# Reading the interface between a minibinder and a BrnT family toxin

The target is a bacterial toxin of the BrnT family, possibly a single domain of the full protein. Its binding site combines a strand with exposed backbone, neighbouring loops and a helix near the C terminus.

Target sequence: MARFEFDEDKSKANQEKHGIDFLVAQELWEDTDLLEIQAKSNDELRFLVIGIIGAIHWSAVITYRNESIRLISVRRARKKEIALYES

Starting minibinder, 67 residues: MSIEEKIEEMGAKVFSAVISGKNASIVMFEFVNFIQSSSDTEESKELARKILRAISRLQRLLRSLRQ

Structure prediction before any mutation:
Amino acid sequence: MARFEFDEDKSKANQEKHGIDFLVAQELWEDTDLLEIQAKSNDELRFLVIGIIGAIHWSAVITYRNESIRLISVRRARKKEIALYES
Amino acid sequence: MSIEEKIEEMGAKVFSAVISGKNASIVMFEFVNFIQSSSDTEESKELARKILRAISRLQRLLRSLRQ
Repeated sequence: MARFEFDEDKSKANQEKHGIDFLVAQELWEDTDLLEIQAKSNDELRFLVIGIIGAIHWSAVITYRNESIRLISVRRARKKEIALYES
Repeated sequence: MSIEEKIEEMGAKVFSAVISGKNASIVMFEFVNFIQSSSDTEESKELARKILRAISRLQRLLRSLRQ
């Protein structure tokens, strides 16, 4: 089972801005077809994950810390990201 | 070199970086950009999807198995 961590204030802001908080966003990891892409970063390795919750595609930025997944941001997937997921 | 051969070549570079445990972000970025700009035929799209998915699964598997 994956362990998650996140900043509570950022989760609330994400809900207000993008319509999803980081508790609900964890459901992305139940998608057996979740796509993980290593993203460009200077110091800390970051990953873009693209998946589905219900009928909606989401795109999350994450990092890994102490075997935990840290959620940084989550938004609805963009057209090119959906194309990668569905290709 | 065909588009399919280029997809395979770039995919192999990403696989190598992932297996070595090194930061694969630059080669992955180049691979994703190439397949998004160059995968016009159904055959090239299917090949790109298979390779991208395999890389993603490998990366996640290796992370779970790191000692």

Every structure here, and every gain or loss, is a computational estimate rather than a measurement. Each candidate is made from the template, meaning the best design so far, and all changes are to the binder.

## p.Arg49Leu

Arg49, in binder helix 3, rests against target Ser87 and hydrogen-bonds to its backbone. Against the template, p.Arg49Leu is predicted to give a much poorer binder. No reliable pose emerges, but leucine's inability to make that hydrogen bond may contribute.

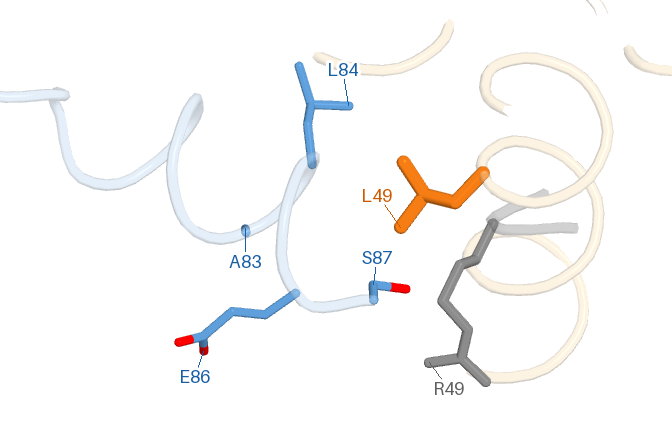
The p.Arg49Leu site with target Ala83, Leu84, Glu86 and Ser87, showing the old side chain in gray, the new in orange and target residues in blue. Only one of the repeated predictions is pictured each time, with dashes for its possible hydrogen bonds; the text follows the consensus of the predictions, so the two can differ.

## p.Ala24Glu, p.Phe29Lys and p.Arg53Val

The backbone of binder loop residue Ala24 bonds to target Gln38, and Phe29, in helix 2, touches target Lys40. Arg53, in helix 3, bonds to the target backbone at Asp33 and Tyr85. When these changes are modelled, the complex is greatly destabilized. Its geometry is uncertain, and no single change can be blamed.

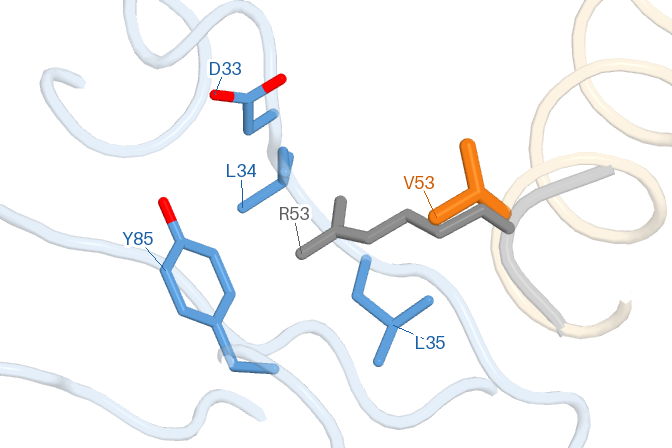
The p.Arg53Val change laid onto the template pose, with target Asp33, Leu34, Leu35 and Tyr85.

## p.Ser56Glu

Binder Ser56, in helix 3, hydrogen-bonds to the backbone of target Glu36. The prediction for p.Ser56Glu is strongly affinity-reducing. There is no dependable pose, though a longer, acidic side chain plausibly fits badly so close to the strand and its glutamate.

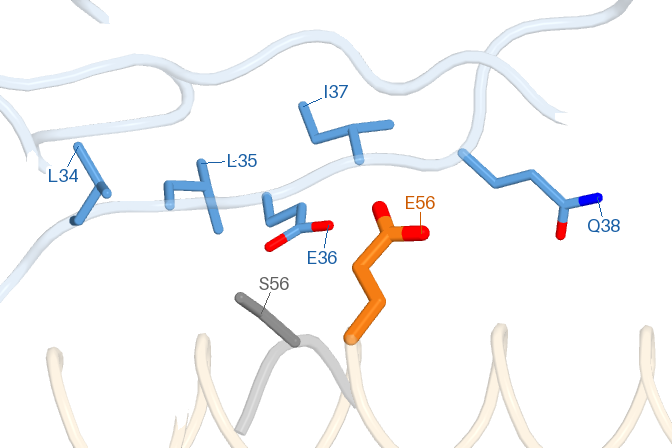
The p.Ser56Glu site beside target Leu34 through Gln38.

## p.Leu52Met, p.Arg60Phe and p.Arg63Tyr

Along binder helix 3, Leu52 touches target Leu35 and Leu84, Arg60 bonds to the backbone of target Leu34, and Arg63 engages target Glu36 and Tyr64. Together the changes are predicted to leave a far poorer binder. The model cannot place it securely, and their effects cannot be separated.

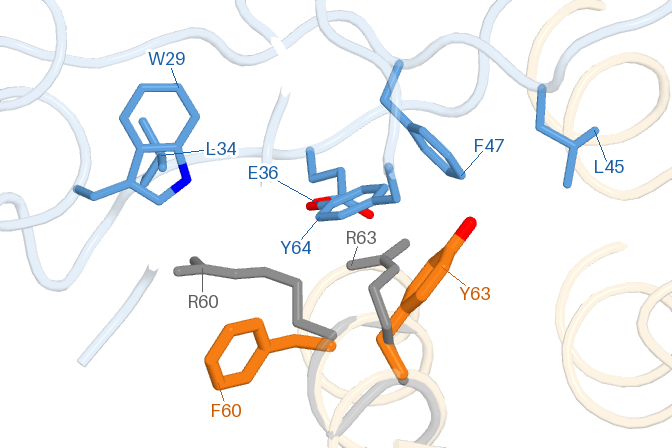
The p.Arg63Tyr and p.Arg60Phe changes laid onto the template pose, near target Trp29, Leu34, Glu36, Phe47 and Tyr64.

## p.Phe29Tyr, p.Arg53Gln and p.Gln59Asn

Binder Phe29 meets target Lys40, Arg53 bridges target Asp33 and Tyr85, and Gln59, in helix 3, bonds to target Gln38. Modelling these changes destabilizes the complex severely, leaving no trustworthy pose. Shorter side chains at 53 and 59 might fail to reach their partners.

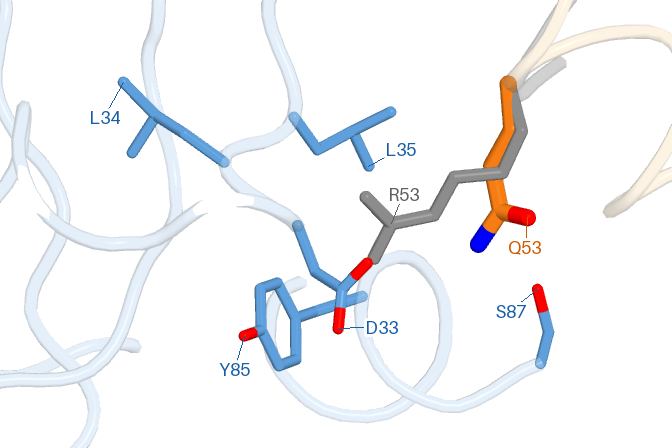
The p.Arg53Gln change laid onto the template pose, with target Asp33, Leu35, Tyr85 and Ser87.

## p.Ala24Leu, p.Arg53Gln and p.Ser56Gly

All three original residues make hydrogen bonds: Ala24 to target Gln38, Arg53 to target Asp33 and Tyr85, and Ser56 to target Glu36. The computed effect is a large loss of affinity, with the binding mode unresolved. Lost bonds could contribute, as could glycine's tendency to loosen a helix.

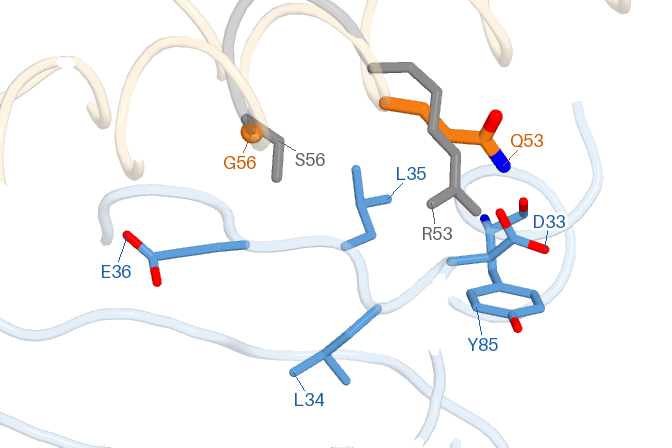
The p.Arg53Gln and p.Ser56Gly changes laid onto the template pose, with target Asp33 through Glu36 and Tyr85.

## p.Arg63Ala

Binder Arg63 forms a salt bridge with target Glu36, and both bonds to and leans on target Tyr64. Alanine is predicted to make a much poorer binder. No pose is convincing, but a methyl group presumably offers too little polar contact or packing here.

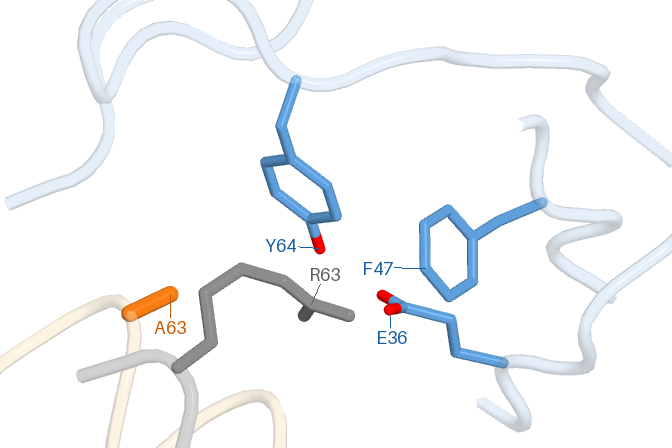
The p.Arg63Ala site with target Glu36, Phe47 and Tyr64.

## p.Arg60Asn

Binder Arg60 lies across target Leu34 and Glu36, bonding to the Leu34 backbone. With asparagine, the modelled complex is greatly destabilized and its arrangement unclear. Asparagine can still donate hydrogen bonds, so arginine's reach or charge probably matters.

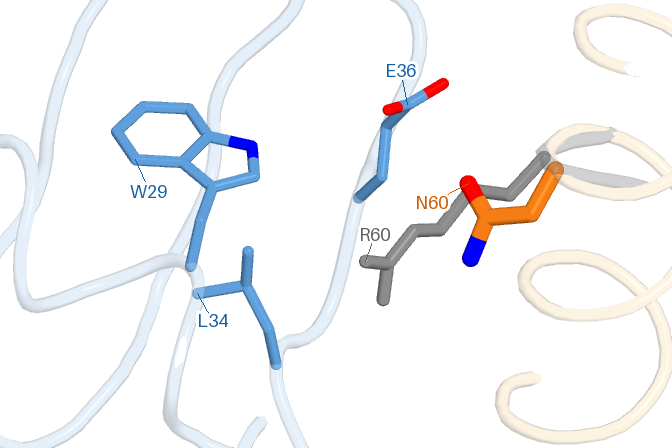
The p.Arg60Asn change laid onto the template pose, with target Trp29, Leu34 and Glu36.

## p.Ile35Leu and p.Arg49Ile

Ile35, in binder helix 2, touches target Leu84, while Arg49 holds target Ser87. The pair is predicted to be affinity-reducing and yields no reliable pose. An aliphatic residue at 49 again accompanies a loss, although the change at 35 may share responsibility.

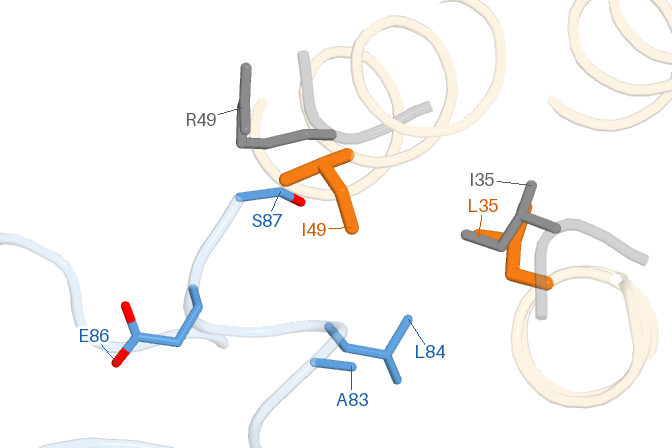
The p.Arg49Ile and p.Ile35Leu sites with target Ala83, Leu84, Glu86 and Ser87.

## p.Leu52Arg

Binder Leu52 sits against target Leu35 and Leu84. Arginine is predicted to leave a far poorer binder than the template, which is still the starting design. The pose is uncertain, but pushing a charge into this hydrophobic patch is probably costly.

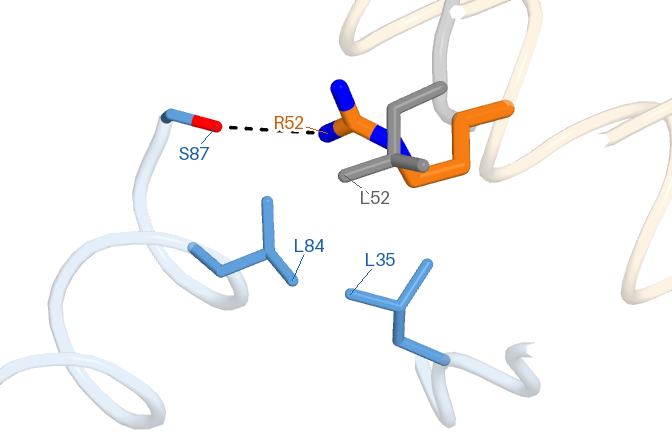
The p.Leu52Arg site with target Leu35, Leu84 and Ser87.

## p.Arg63Asn

This change replaces the binder arginine that pairs with target Glu36 and bonds to target Tyr64. When it is modelled, the complex is greatly stabilized, and this candidate becomes the template.

Asn63 hydrogen-bonds to target Glu36 and nestles against target Phe47 and Tyr64. Elsewhere, binder Asn23 loses its bond to target Gln38, and binder Ser56 its packing against target Glu36. The salt bridge is evidently dispensable. Given the alanine result, the likely advantage is a compact side chain that still bonds and packs.

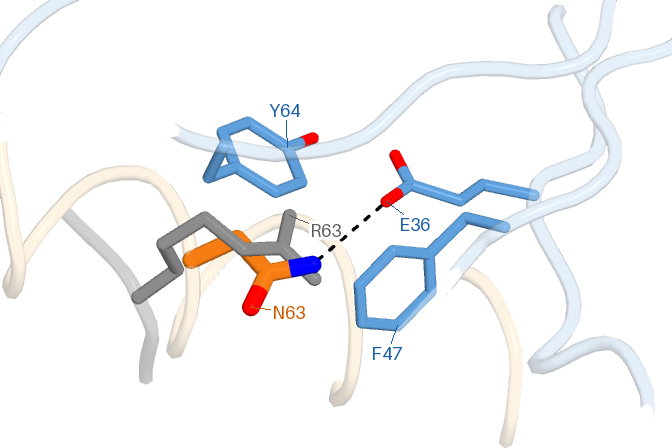
The p.Arg63Asn site with target Glu36, Phe47 and Tyr64.

## p.Ile35Phe

In this template, binder Ile35 only grazes target Leu84. Phenylalanine is computed to be strongly affinity-reducing, with no dependable pose. So slight a contact does not explain the loss; perhaps the ring disturbs the binder's own packing.

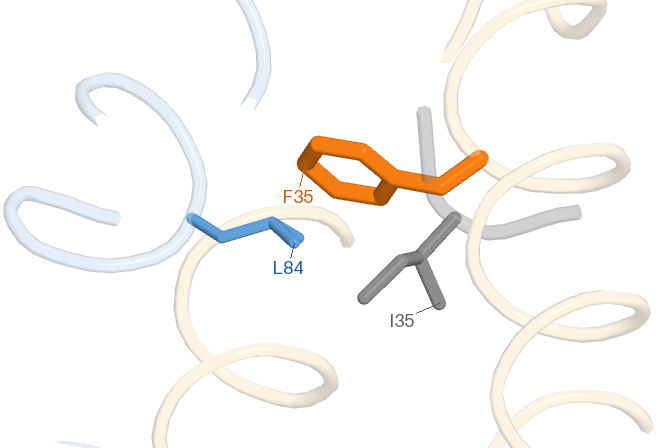
The p.Ile35Phe change laid onto the template pose, beside target Leu84.

## p.Asn23Asp and p.Phe29Glu

Binder loop residue Asn23 touches target Leu45, and Phe29 lies against target Lys40. The pair is predicted to give a better binder, and both changes are carried forward.

Asp23 keeps the Leu45 contact, Glu29 adds a salt bridge while still touching Lys40, and binder Ser25 now meets target Ala39. Charge pairing is an attractive explanation, though neither change is tested alone.

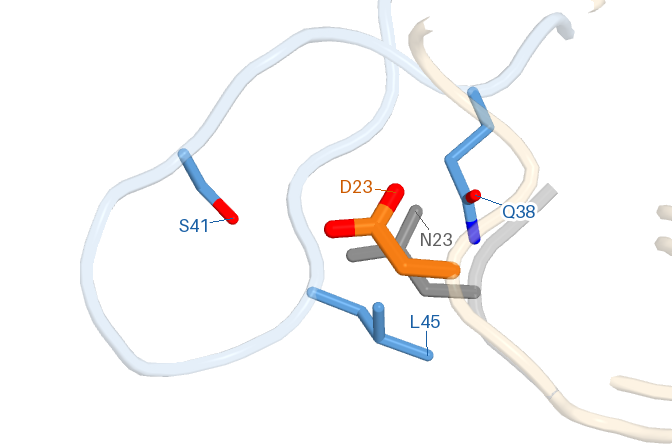
The p.Asn23Asp site with target Gln38, Ser41 and Leu45.

## p.Val32Ala and p.Arg49Val

Val32, in binder helix 2, contacts target Leu84, and Arg49 now simply rests on target Ser87. With both changes, the modelled complex is greatly destabilized.

Both smaller residues keep their partners. Binder Gln36 stops packing against target Lys80, while binder Ser25 gains contact with target Gln38 and binder Arg60 a salt bridge to target Glu36. These contacts do not readily explain the loss, though thinner packing may contribute.

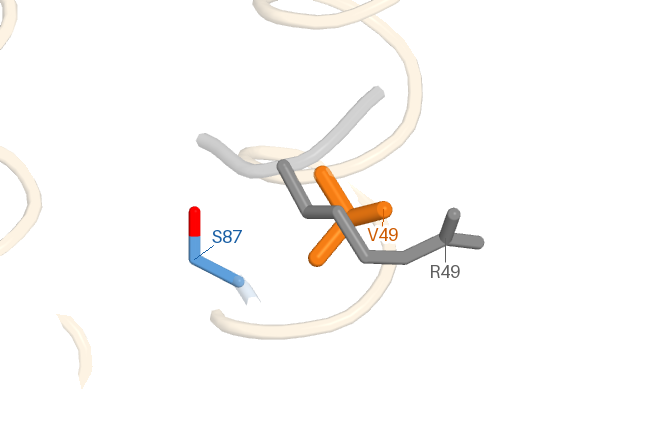
The p.Arg49Val site beside target Ser87.

## p.Ala24Val

Binder Ala24 bonds through its backbone to target Gln38. The prediction for valine is reduced affinity. Val24 touches Gln38 but loses the hydrogen bond, and binder Gln59 loses contact with target Glu36. The branched side chain may hinder the loop's close approach.

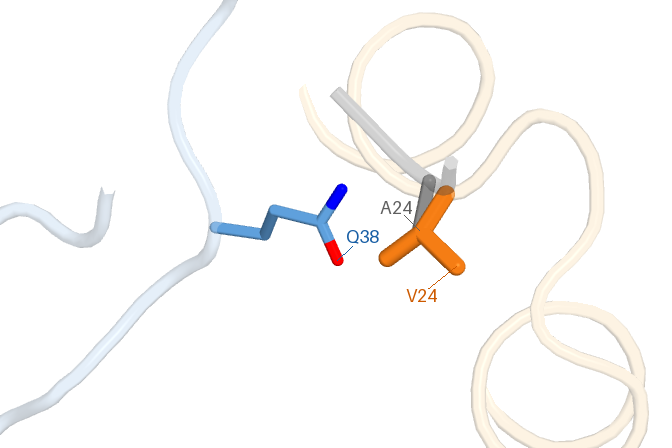
The p.Ala24Val site beside target Gln38.

## p.Val18Ile, p.Ile26Asp and p.Gln59Ser

Binder Val18, in helix 1, and Ile26, in helix 2, make no consistent target contact, while Gln59 now lies against target Glu36 and Phe47. Against the template, this candidate is predicted to be a better binder, and all three changes are kept.

Asp26 forms a salt bridge with target Lys40. Ser59 and the backbone of binder Arg60 both hydrogen-bond to target Glu36, while Ile18 still has no regular target partner. The new polar contacts plausibly help, but no change is isolated.

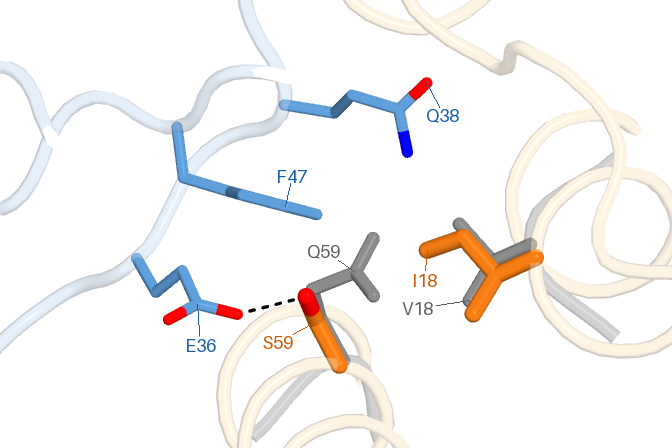
The p.Gln59Ser and p.Val18Ile sites, with target Glu36, Gln38 and Phe47.

## The resulting design

The best design carries p.Val18Ile, p.Asn23Asp, p.Ile26Asp, p.Phe29Glu, p.Gln59Ser and p.Arg63Asn. It is predicted to bind far better than the start, with a confidently modelled interface.

Final sequence: MSIEEKIEEMGAKVFSAIISGKDASDVMEEFVNFIQSSSDTEESKELARKILRAISRLSRLLNSLRQ

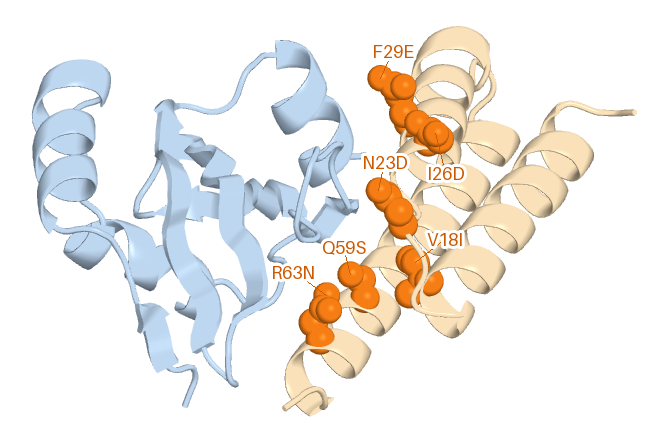
The whole final complex, with the target pale blue, the binder pale orange and side chains that differ from the start as orange spheres.

## What this target wants

The predictions favor hydrogen bonds to the target backbone from Asp33 to Glu36, supplied by the binder's long Arg53 and Arg60 and small Ser56. Alongside these, hydrophobic binder residues Met28, Val32 and Leu52 cover target Ile37, Leu84 and Leu35.

The clearest single gain is a compact amide at binder position 63, meeting target Glu36, Phe47 and Tyr64. Acidic residues at binder positions 26 and 29, facing target Lys40, and serine at 59, facing target Glu36, are also favored, though only as parts of combined changes.

In the binder, the predictions argue against arginine at 52, glutamate at 56, asparagine at 60, alanine at 63, phenylalanine at 35 and added bulk at 24. They also favor keeping Arg49, since every candidate with an aliphatic replacement there fares worse.